Tuning a minibinder against an invasion associated locus B family protein

The target was an invasion associated locus B family protein from Hyphomicrobiales, possibly a single domain of it. Its binding site consisted mostly of strands and loops, with a small helical contribution.

Target sequence: MKPSEVVLPPGVAPGQYVRSIRPFPNWTLICDENRAKKQRICNISQEILGPAGTLVFSWSLAAMADGRPIMILRTPAGSAAGKILVDLHDGQPSVEVQVYGCDARLCIAYQPVDPRLRAAIETERVVGISYDLKENGAVRTVAFRAPLAGVKQALSAI

Starting 81-residue minibinder: MSEEKEEYIKELLKYFSKYFGEEQLKFIEEILRSADEDFLRYILERAKKSGDPISILAQIILGYQSEEGLKQMVKWFKDGR

All structures and changes in binding here were computed, not measured. Each round applied one or more swaps to the incumbent, meaning the best design so far.

Round 1 tried D52→E in a binder loop, where the aspartate sat near the like charge of target D103. Predicted engagement was enhanced, and the swap was kept. E52 made no steady contact, so the benefit probably came from easing repulsion. Elsewhere, binder D36 gained a salt bridge to target K37.

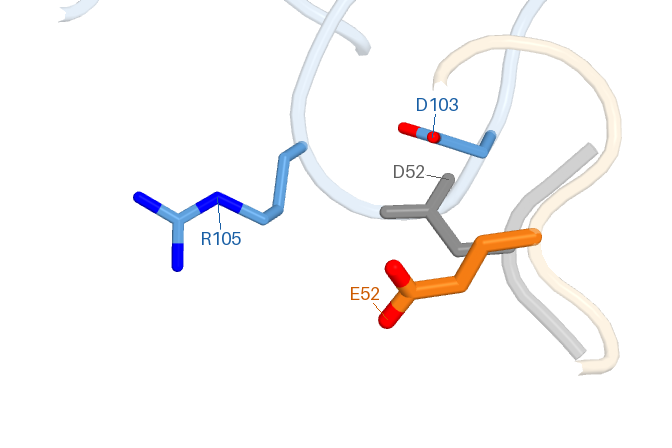
D52→E near target D103 and R105, with the old side chain gray, the new one orange and target residues blue. Throughout, dashed lines are the polar contacts of just the one model drawn; the text follows the consensus of the predictions, so the two can differ.

Round 2 tested S66→T at a loop serine that grazed target K38 and Q39. Modelled engagement was comparable to the incumbent's, so serine stayed. Threonine packed against target A65 and hydrogen-bonded to its backbone, but binder Y64 lost its packing on target N34, Q39 and R40, plausibly cancelling the gain.

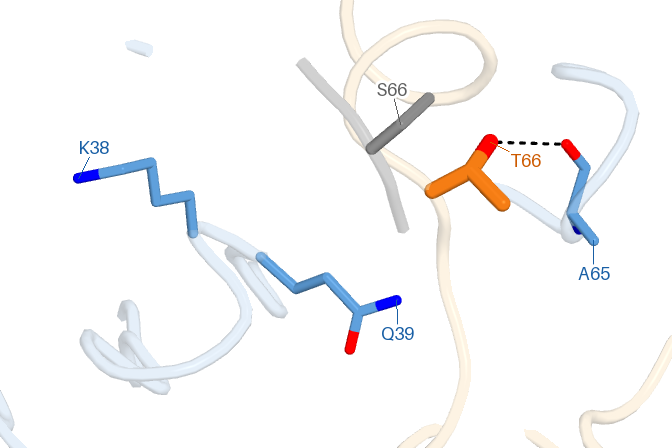
S66→T with target K38, Q39 and A65.

Round 3 combined I31→D + Q65→L. Binder I31, in helix 2, lightly touched target M64, while loop residue Q65 lay against target A63 and A65 and hydrogen-bonded to the backbone at R40 and M64. The pair left the predicted hold looser and was dropped. No reliable pose emerged to explain why, though leucine cannot make glutamine's side-chain hydrogen bonds.

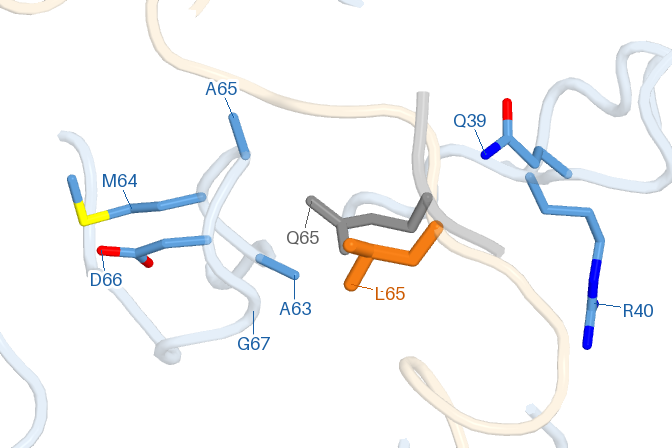
Q65→L with target R40, A63, M64 and A65.

Round 4 introduced K78→P in helix 5, where the lysine had no lasting target contact. This binder was predicted to underperform the incumbent and was discarded. Proline only brushed target R118 and E122, and binder Y64 and Q65 lost contacts. Lacking a backbone NH, proline may have disturbed the helix.

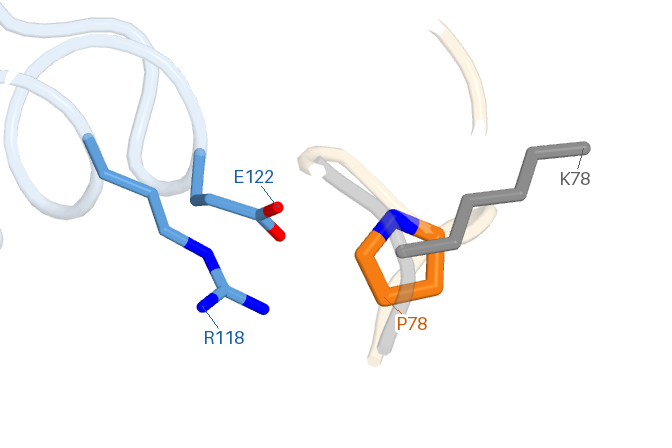
K78→P with target R118 and E122.

Round 5 tried F77→W. The helix 5 phenylalanine sat in a largely hydrophobic patch formed by target L61, P69, V113, R118, I121 and L155. The variant was modelled as a compromised binder and set aside. Its placement was too uncertain to read contacts from, but the indole may have been too bulky for that patch.

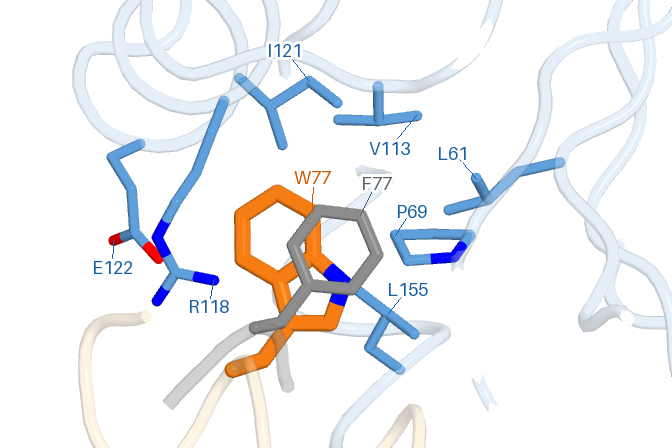
F77→W among target L61, P69, V113, R118, I121 and L155.

Round 6 made L62→Q in helix 4, where leucine rested on target A62 and I72. The predicted complex was tighter, and this became the incumbent. Glutamine retained only the packing on I72, so the contacts did not explain the gain. An amide may have better suited polar neighbours such as target N43 and S60.

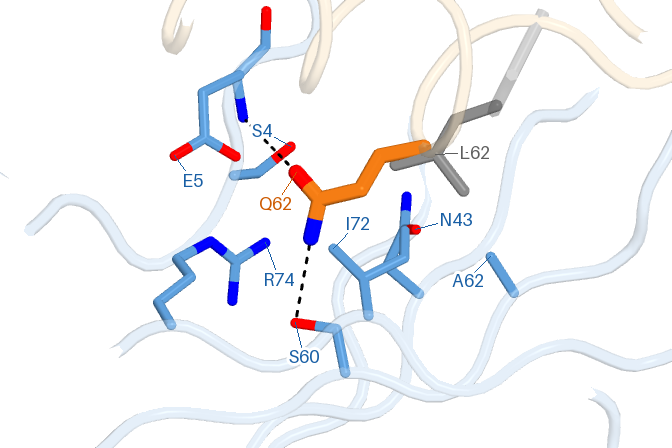
L62→Q with target N43, S60, A62 and I72.

Round 7 bundled I61→L + F77→K + D79→E. Binder I61 touched target I72 and Y110, F77 occupied its hydrophobic patch, and D79 skimmed target R118. Predicted engagement was impaired, and none was kept. In a shifted pose, L61 of the binder met target I72 and I108, E79 had no steady partner, and K77 reached target K152, L155 and S156. Vacating much of the patch was a plausible cost, though no swap was isolated.

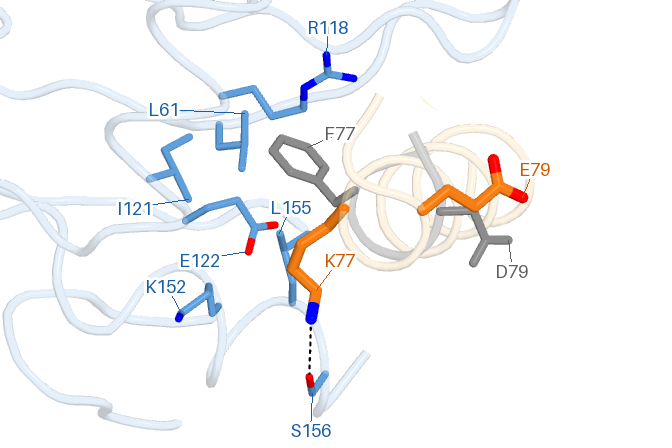
F77→K + D79→E with target L61, R118, K152, L155 and S156.

Round 8 applied Y64→M + Q65→N + F77→L. By then binder Y64 had no steady contact, Q65 leaned on target A63, and F77 touched target L61, P69, V113 and L155. Computed engagement improved greatly, and all three were carried forward.

The pose shifted, and binder M64 settled against target A62 and M64. Binder N65 hydrogen-bonded to target N43 and the backbone of C42, L61 and A63, while L77 kept target P69 and V113 and a backbone hydrogen bond to R118. The shorter amide seemed well matched to exposed target backbone, but the credit belonged to the whole set.

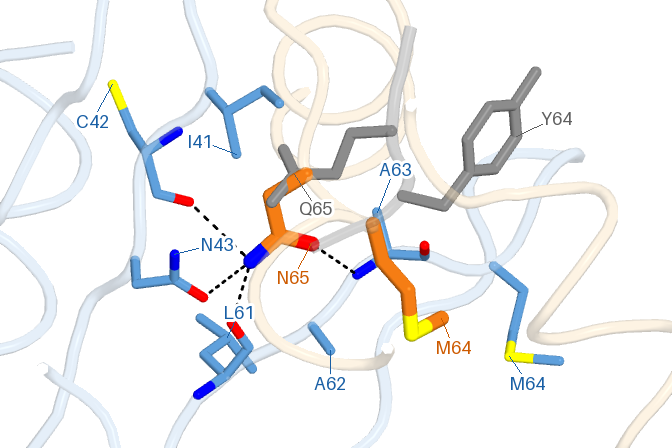
Y64→M + Q65→N with target C42, N43, L61, A62, A63 and M64.

Round 9 paired E52→H + P53→W. Binder E52 now lay against target D103 and formed a salt bridge with R105, while P53 just reached D103. The swaps left the predicted hold far looser and were rejected. The pose moved, histidine found no stable partner, and tryptophan lay on target G101. Losing the charge pair and adding bulk at the start of helix 4 could both have contributed.

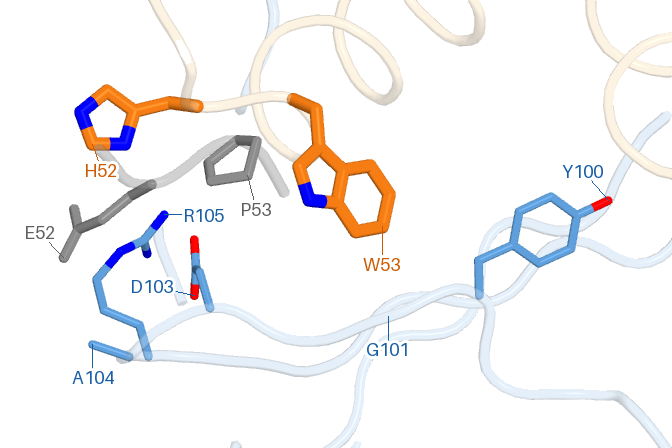
E52→H + P53→W with target G101, D103 and R105.

Round 10 tried Q24→M + E37→W + E67→S. Binder Q24 contacted target Y100, E37 had no regular partner, and E67 held target R40 through a salt bridge and a backbone hydrogen bond. The variant was predicted to fall far short of the incumbent, which stayed. M24 still packed against Y100 but lost a hydrogen bond to it, W37 grazed target K37, and S67 kept only the backbone bond. The missing salt bridge was a likely contributor.

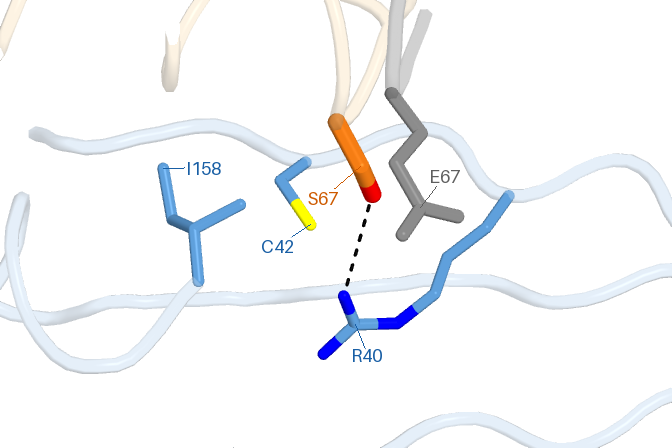
E67→S with target R40, C42 and I158.

Round 11 combined I54→A + E67→D + L77→F. Binder I54, in helix 4, spanned target G101 to D103 and L106 to I108. E67 paired with target R40, and L77 touched target P69 and V113. This was modelled as a severely compromised binder and dropped. Alanine covered less surface and aspartate formed no salt bridge, both probably for lack of reach. Phenylalanine regained broad contact with its patch without rescuing the set.

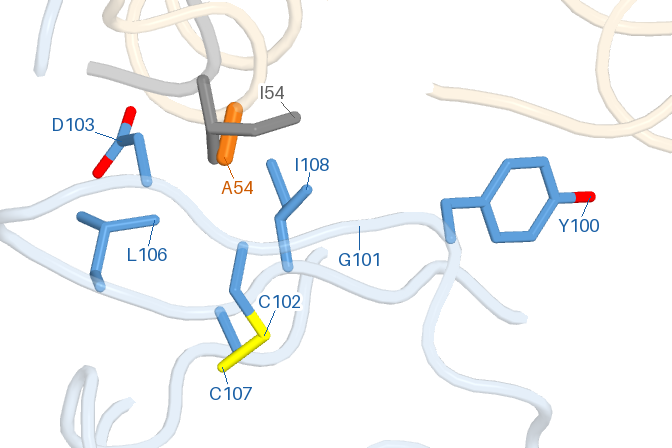
I54→A with target G101, C102, D103, L106, C107 and I108.

Round 12 made F39→Y + G69→S. Binder F39, in helix 3, packed against target V6 and I41, and G69 had marginal contact with target A63 and G67. With both introduced, the computed complex was tighter, and they were kept. Tyrosine stayed on I41 and added hydrogen bonds to target Y17 and D32, while serine remained peripheral. That suggested the tyrosine hydroxyl helped, although it was not tested alone.

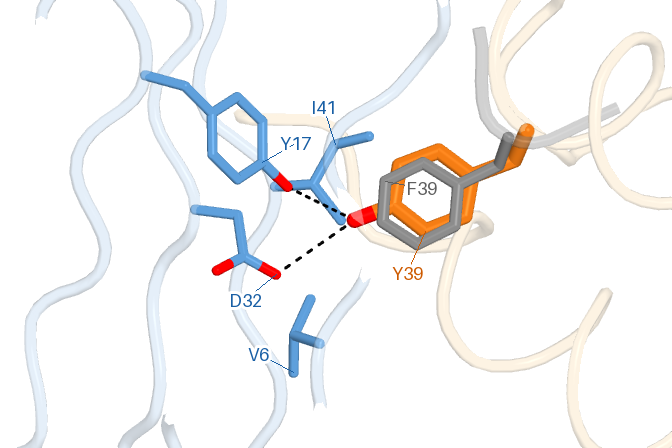
F39→Y with target V6, Y17, D32 and I41.

Round 13 tested I61→F + E67→R. Binder I61 rested on target I72, and E67 still paired with target R40. Engagement was predicted to suffer, so the incumbent stood. Phenylalanine added contact with target I108, while arginine retained only the backbone bond to R40. Putting a positive charge beside that target arginine seemed the likelier problem.

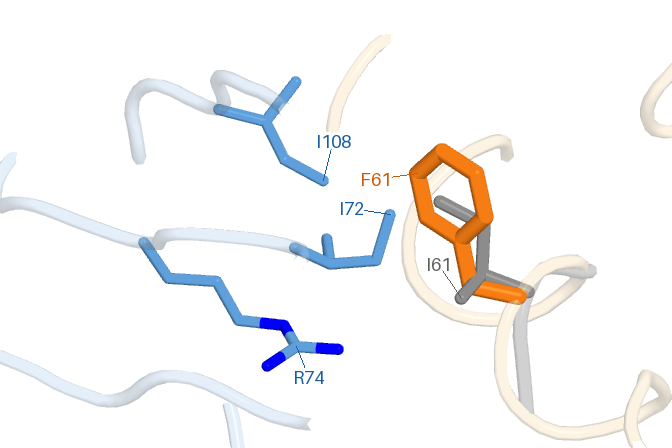
I61→F with target I72, R74 and I108.

Round 14 tried V74→I in helix 5, where valine made glancing contact with target L155. Predicted engagement was about the same, and valine was retained. Isoleucine touched L155 just as lightly, so the extra carbon apparently found little to do.

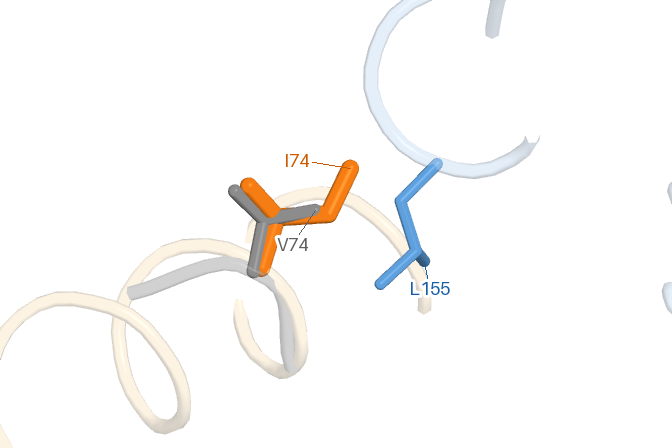
V74→I beside target L155.

Round 15 grouped L12→I + I54→A + I61→F. Binder L12, in helix 1, had no steady target contact, I54 covered the target surface around C102 and I108, and I61 touched target I72. The swaps left the modelled hold looser and were not kept. I12 remained uninvolved and F61 again reached target I108, but A54 lost target G101, L106 and I108. Reduced packing there was again a reasonable suspect.

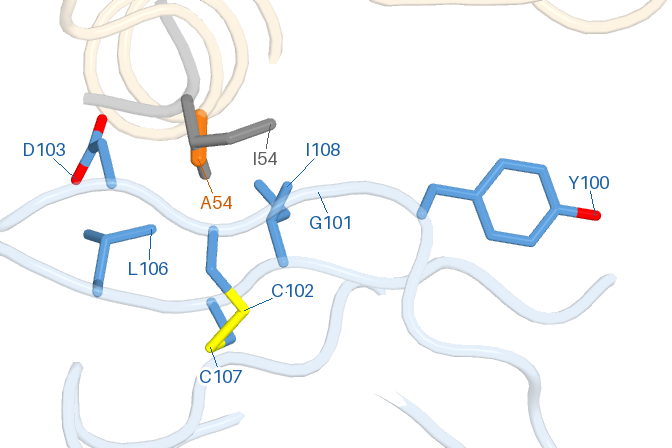
I54→A with target G101, C102, D103, L106 and I108.

Round 16 paired I54→A + A58→D. Binder I54 sat as before, and A58, a helical turn away, brushed target L106 and I108. This binder was predicted to underperform the incumbent and was discarded. Aspartate gained a salt bridge to target R74 and a hydrogen bond to S4, while alanine gave up target G101 and L106. The polar contacts may not have repaid the lost packing, or the charge may have been costly beside I108.

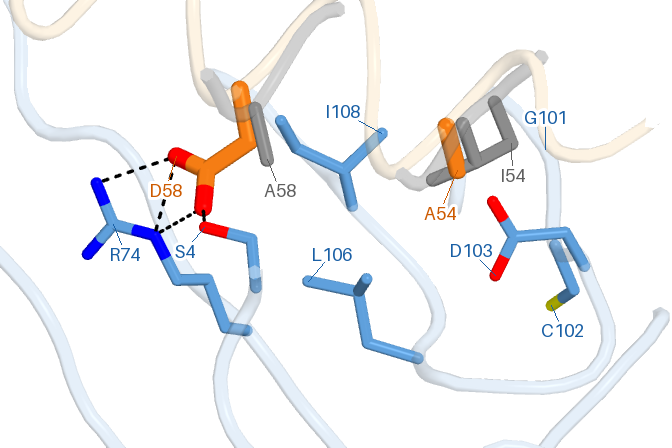
I54→A + A58→D with target S4, R74, G101, L106 and I108.

The best design overall was the one from round 12, carrying F39→Y + D52→E + L62→Q + Y64→M + Q65→N + G69→S + F77→L. It was predicted to bind far better than the start, with a confidently modelled interface.

Final sequence: MSEEKEEYIKELLKYFSKYFGEEQLKFIEEILRSADEDYLRYILERAKKSGEPISILAQIIQGMNSEESLKQMVKWLKDGR

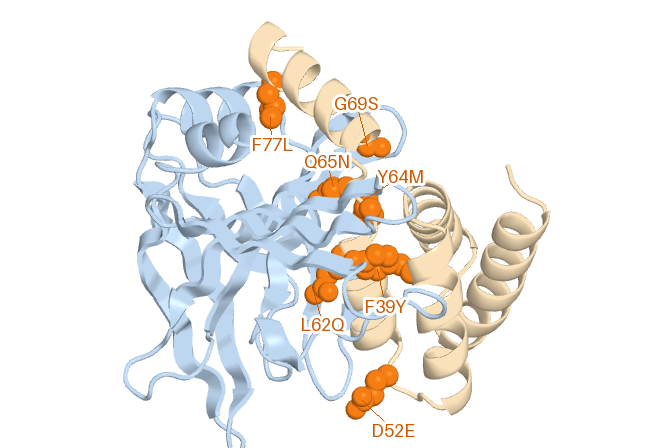
The final complex, with the target pale blue, the binder pale orange and side chains that differ from the start as orange spheres.

For this target, the predictions favored hydrophobic anchors supported by well-placed polar groups. Binder F20, Q24, F27, I28 and L57 gathered around target Y100, I54 covered the surface by target C102 and I108, and M73, W76 and L77 surrounded target P69. The favored polar features were a glutamate at binder 67 for target R40, a glutamate at 52 for target R105, a glutamine at 62, a tyrosine at 39 for target Y17 and D32, and an asparagine at 65 for the target backbone, next to a methionine at 64. Apart from 52 and 62, those preferences rested on combined swaps.

The predictions disfavored tryptophan at binder 77 and proline at 78. They also went against every combination that trimmed I54 to alanine, replaced E67, or put lysine at 77, even when new contacts appeared elsewhere.